Mutating a minibinder against Halobacillus CheD

The target is the probable chemoreceptor glutamine deamidase CheD from Halobacillus.

Target sequence: MGESLVVDNSIQVQITGLGSCIGLVIYDEHKPITGVAHIMLPFSPGMHVHKEKRSKYADTALLDLVHDMKRKGASVHRLKAKIAGGAQMYPLRTASEDMRVGHRNIRAVKEALKRYSIPLISEDVGGASGRTIRFDPTTKFLHIKKVHEGAFFI

Starting binder sequence: MILELDKSEIRDMAIDKKTNKIYFRLSKGDGKTQIYIPNSKKSIEKLKKDNPELYEFFIEMIQ

All structures and binding effects here are computed, and none has been tested experimentally.

In E4->D/K46->R, the original binder residues form salt bridges, E4 with target K72 and K46 with target D8. This variant is predicted to be no different in binding from the running best, the starting design. The binder adopts another pose, where D4 hydrogen bonds to target Q14 and T16 and R46 has no stable partner. The new bonds may offset the lost bridges. Neither mutation is kept.

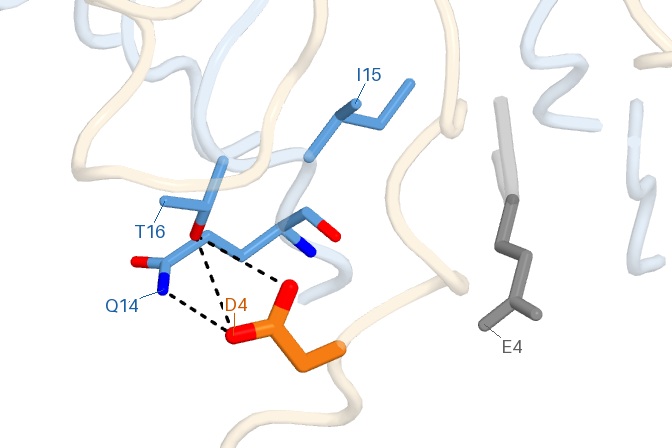
E4->D near target Q14, I15 and T16, with the old binder overlaid on the new pose, the old side chain gray, the new one orange and target residues blue. Each close-up shows one of several predicted models, with close polar atoms joined by dashes; the text goes by what most predictions agree on, which may be fewer bonds.

L3->Y/P38->V/K46->G changes a loop leucine resting on target I11, a strand proline grazing target S10, and the helix lysine paired with target D8. The variant is predicted to bind less avidly than the running best. No reliable binding mode emerges. Glycine removes a charge pair and tends to destabilize helices, though the other mutations could also contribute.

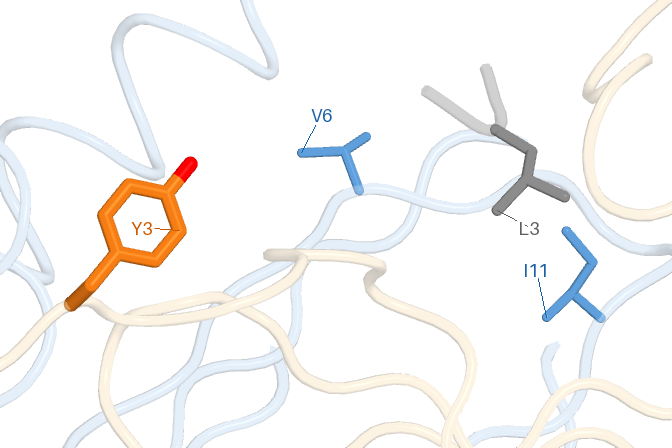
L3->Y overlaid on the earlier pose, with target V6 and I11.

I2->N/E4->D/I35->V alters binder I2, which lies against target V6, V7 and D8, the E4 bridge to target K72, and I35, which contacts target I11 and V13. The binder is expected to hold the target less firmly, and its placement becomes uncertain. Polar asparagine and smaller valine may both cover these hydrophobic residues less well.

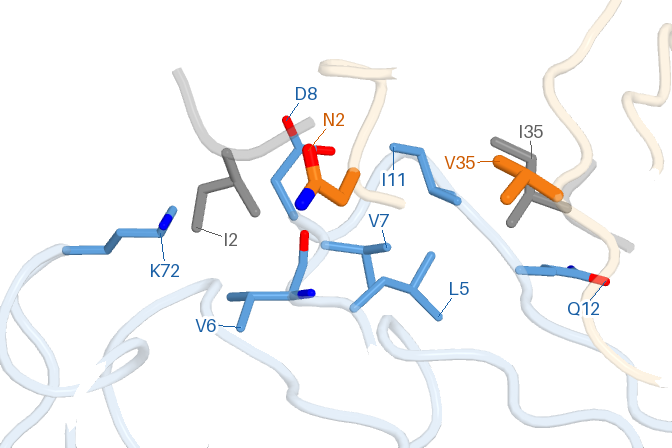
I2->N and I35->V overlaid on the earlier pose, with target V6, V7, D8 and I11.

L26->A/Q34->H replaces a binder leucine touching target E3 and a glutamine that hydrogen bonds to target Q14, in addition to pairing with its backbone. In silico, this looks like a downgrade. The complex is too uncertain to read contacts from, but trimming leucine to alanine could loosen the interface or the binder's own sheet.

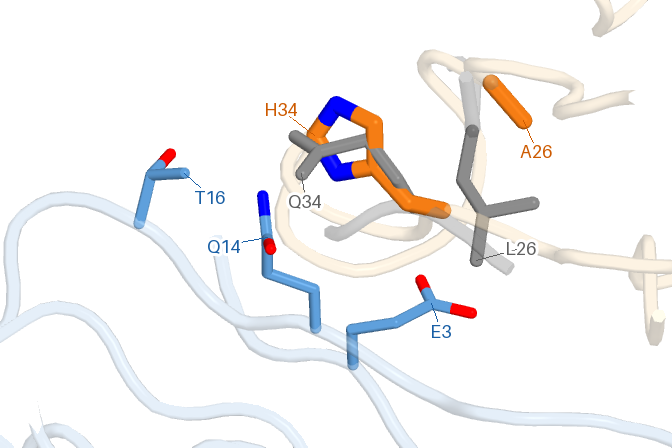
Q34->H and L26->A overlaid on the earlier pose, with target E3, Q14 and T16.

L3->W/G29->V changes the binder leucine on target I11 and a loop glycine that skims target M1, G2, E3 and H38. The binder bearing these is predicted to engage the target less tightly than the running best does. It finds no convincing position. Both replacements add bulk, and valine restricts the backbone shapes available to the loop, so either might interfere.

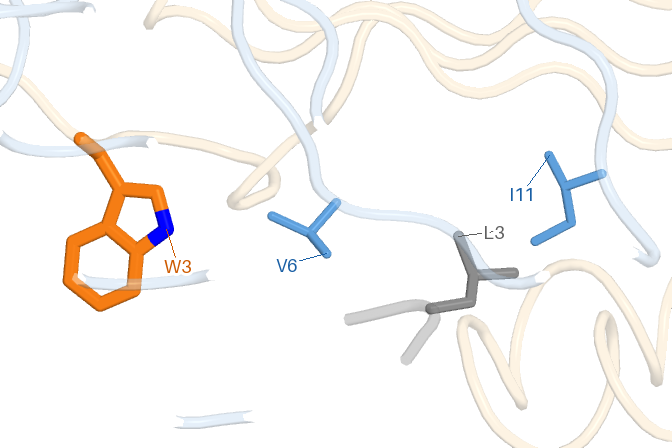
L3->W overlaid on the earlier pose, with target V6 and I11.

L3->M/K28->E/G29->E changes the same leucine and glycine, plus binder K28, which leans on target E3. This variant is a weaker predicted binder than the running best, again without a dependable pose. Placing glutamates near the acidic target E3 plausibly causes repulsion. L3 never changes alone, so its role remains unresolved.

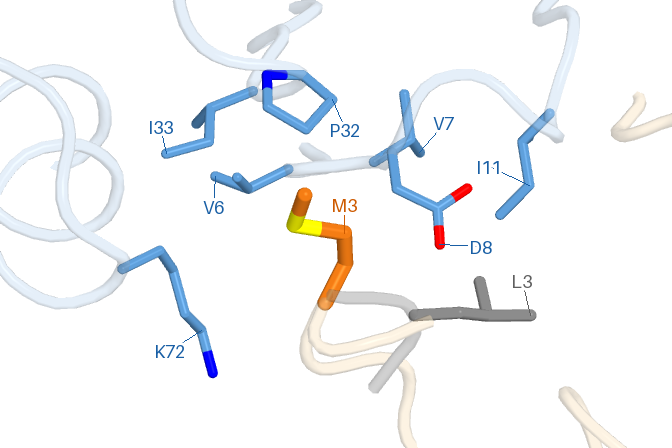
L3->M with target V6, V7, D8, I11 and K72.

K28->Q/Y36->E replaces the binder lysine on target E3 and a strand tyrosine that lies over target Q14 while pairing backbones with target Q12. The variant is predicted to bind about as well as the running best and is not kept. Q28 touches target G2, and E36 retains the backbone bond while binder Q34 settles against target Q14. Strand pairing uses main-chain atoms, which may explain why it tolerates such a different side chain.

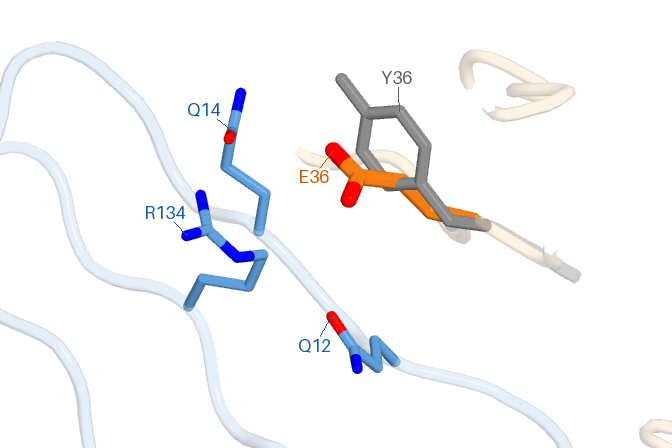
Y36->E with target Q12, Q14 and R134.

T33->I/S43->M changes a binder strand threonine touching target E3 and a helix serine with no lasting target contact. The binder is expected to hold the target far more firmly, and this becomes the running best. I33 lightly brushes target L5, V13 and I15, among others, while M43 reaches target S10. Binder G29 gains a backbone hydrogen bond to target E3, although K21, L26 and K28 lose contacts. Isoleucine favors strands and suits these nonpolar neighbors, while methionine adds reach and favors helices. Either could drive the gain.

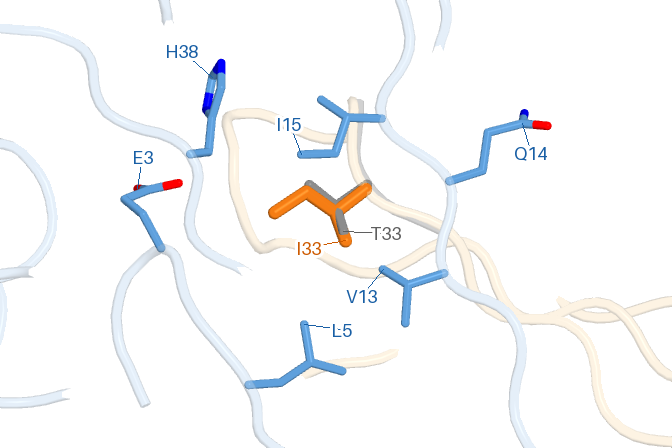
T33->I with target E3, L5, V13, I15 and H38.

M1->N/E9->Y/I35->Q alters binder M1, loosely touching target D8, S10 and I11, binder E9, grazing target M1, and binder I35, seated on target I11. Computationally, this looks like a major downgrade, with no trustworthy placement. Making positions 1 and 35 polar probably deprives target I11 of hydrophobic cover.

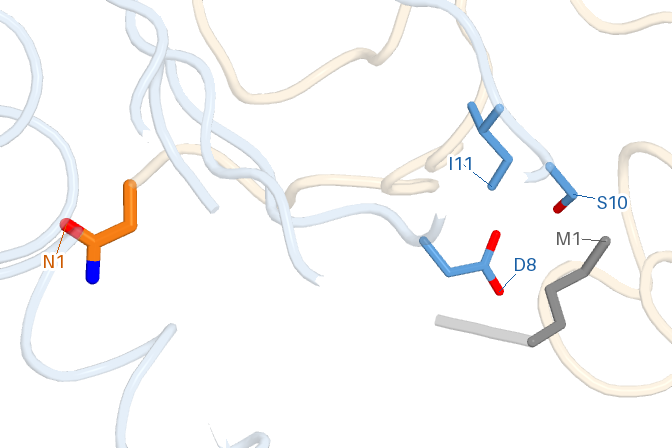
M1->N overlaid on the earlier pose, with target D8, S10 and I11.

Q34->K/Y36->F changes the binder glutamine bonded to target Q14 and the tyrosine lying against target Q14 and R134. This binder is predicted to engage the target much less tightly than the running best does. No clear pose forms. The mutations remove an amide and a hydroxyl, but the known contacts do not explain so large a drop.

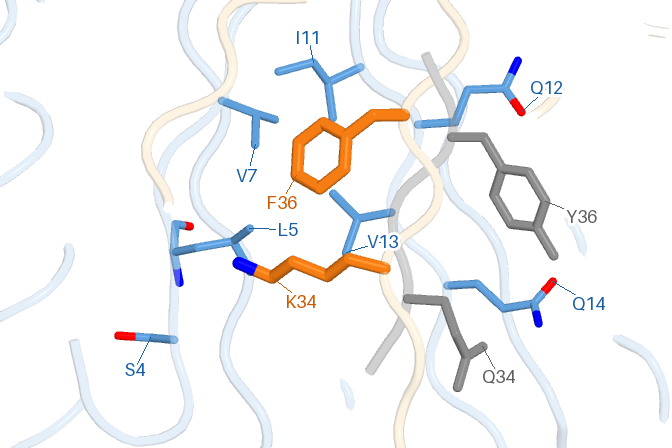
Y36->F and Q34->K overlaid on the earlier pose, with target Q12, V13 and Q14.

D6->K/T19->E/Q34->K combines the same glutamine mutation with changes at binder loop residues that have no regular target partner. The variant is a stronger predicted binder than the running best and replaces it. E19 forms a salt bridge with target R134, K34 keeps only the backbone bond to target Q14, and K6 remains unengaged. Contacts at the binder's N-terminus also shift. The new charge pair is a plausible contributor, and lysine at 34 is evidently acceptable in this setting.

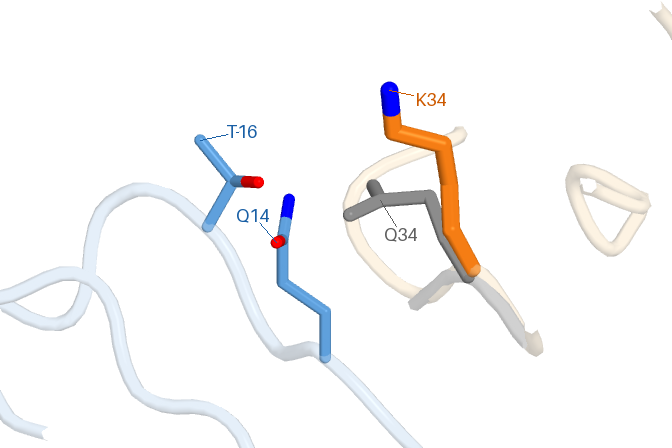
Q34->K with target Q14 and T16.

D30->N/Y36->I replaces a binder loop aspartate grazing target M1 and the tyrosine on target Q14 and R134. The variant is predicted to bind more avidly than the running best, and both mutations are carried forward. I36 preserves the strand pairing and rests against target Q12 and R134, while N30 skims target E3 and M40. Isoleucine may steady the strand, and asparagine removes a negative charge near target E3.

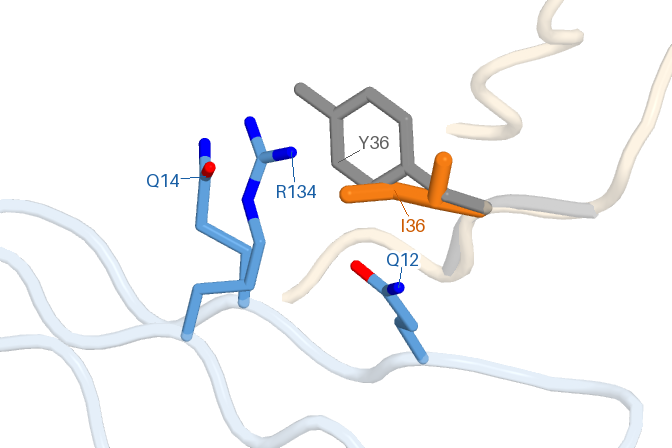
Y36->I with target Q12, Q14 and R134.

I2->F/I36->F/F57->I changes binder I2, nestled against target V6, V7, D8 and K72, binder I36 on target Q12 and R134, and a helix residue without steady target contact. The binder is expected to hold the target about as firmly, so the running best stays. F2 additionally reaches target I33, F36 shifts toward target Q14, and I57 stays uninvolved. Binder Y23 and K28 lose hydrogen bonds to target R134 and G2, respectively, perhaps canceling the extra packing.

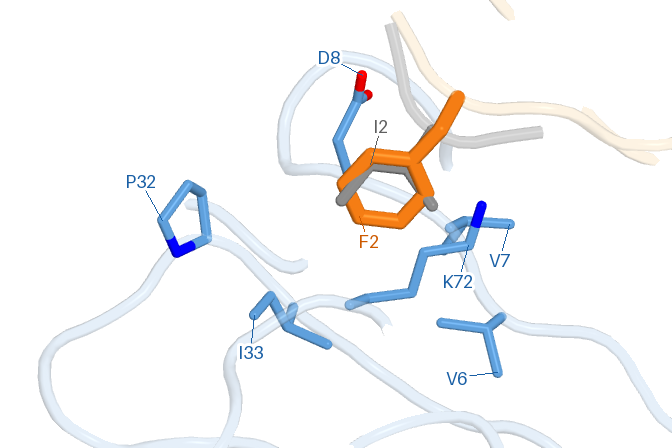
I2->F with target V6, V7, D8, I33 and K72.

K21->L/K32->S/I36->F alters binder K21, close to the like-charged target R134, binder K32, which lies along target T16 and bonds to the G17 backbone, and binder I36 on target Q12 and R134. In silico, this looks like a downgrade. L21 removes the repulsion and F36 adds contact with target Q14. S32 bonds to target H38 but gives up the T16 packing and G17 bond. Binder Y23 and K28 also lose hydrogen bonds, and together these losses may outweigh the gains.

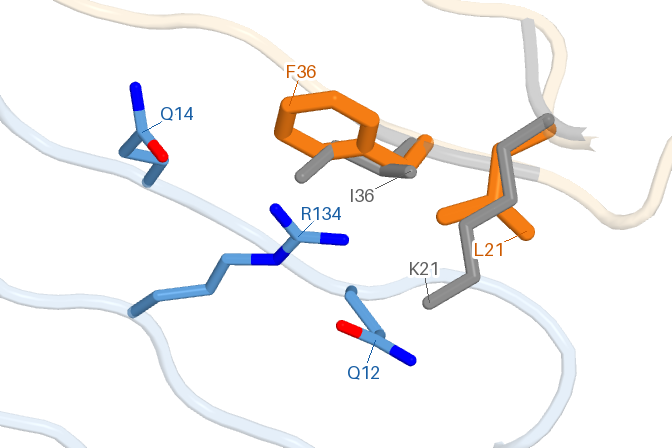
I36->F and K21->L with target Q12, Q14 and R134.

I2->M/K28->Q/K32->L changes binder I2 on target V6 and V7, K32 at target T16 and G17, and K28, now bonded to the backbone of target G2 and S4. This binder is predicted to engage the target less tightly than the running best does. M2 still packs well, but Q28 only touches target G2, L32 keeps only its backbone bonds, and the bridge from binder E4 to target K72 disappears. Lysine can donate hydrogen bonds at long reach, which may matter more at 28 now than when glutamine was tolerated there.

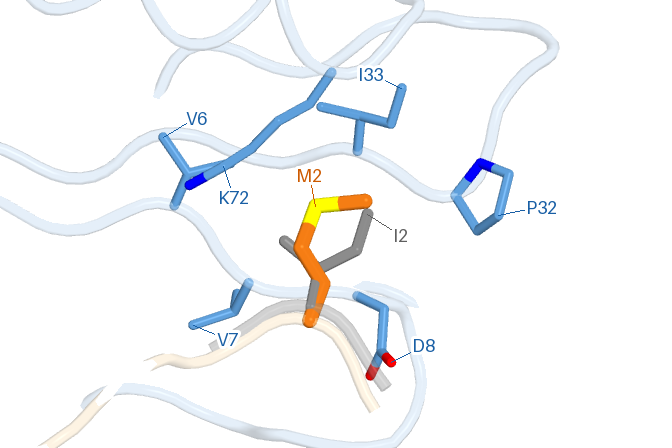
I2->M with target V6, V7, D8, I33 and K72.

E19->T/K34->Q/I36->Y restores starting residues at binder E19, now only grazing target R134, K34, paired with target Q14, and I36, on target Q12 and R134. This variant is a much weaker predicted binder than the running best. Q34 bonds to target Q14 and T16, and Y36 covers target Q14 and R134, but T19 makes no stable contact and binder Y23 loses its bond to R134. A poorer fit around that arginine may outweigh the added hydrogen bonds.

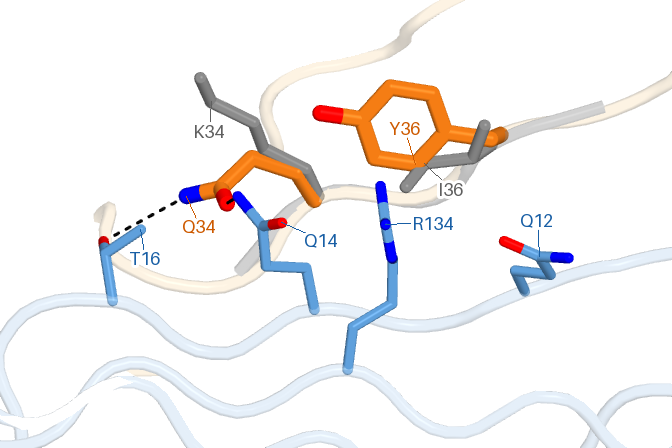
I36->Y and K34->Q with target Q12, Q14, T16 and R134.

The best design overall carries D6->K/T19->E/D30->N/T33->I/Q34->K/Y36->I/S43->M. It is predicted to bind far better than the start, with a confidently modeled interface.

Final binder sequence: MILELKKSEIRDMAIDKKENKIYFRLSKGNGKIKIIIPNSKKMIEKLKKDNPELYEFFIEMIQ

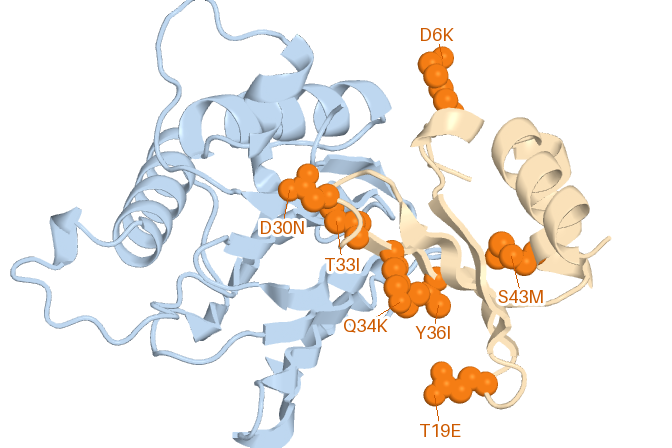
The final complex, with the target pale blue, the binder pale orange and side chains that differ from the start as orange spheres.

The predictions favor a binder strand whose backbone at positions 32, 34 and 36 pairs with target T16, Q14 and Q12. Hydrophobic side chains support it: binder I33 on target I15, binder M1, L3, I35 and I37 around target I11, and a sizable nonpolar residue at binder position 2 on target V6 and V7. Methionine at binder position 43 extends the contact to target S10.

Around the edges, the models favor binder E4 facing target R71 and K72, long lysines at 28 and 32 reaching the target backbone, and binder E19, Y23 and I36 near target R134. They argue against polar replacements in the hydrophobic patches, acidic or bulky residues in place of binder G29 near target E3, and shortening those lysines. Because every variant combines mutations, these preferences for individual positions remain inferences.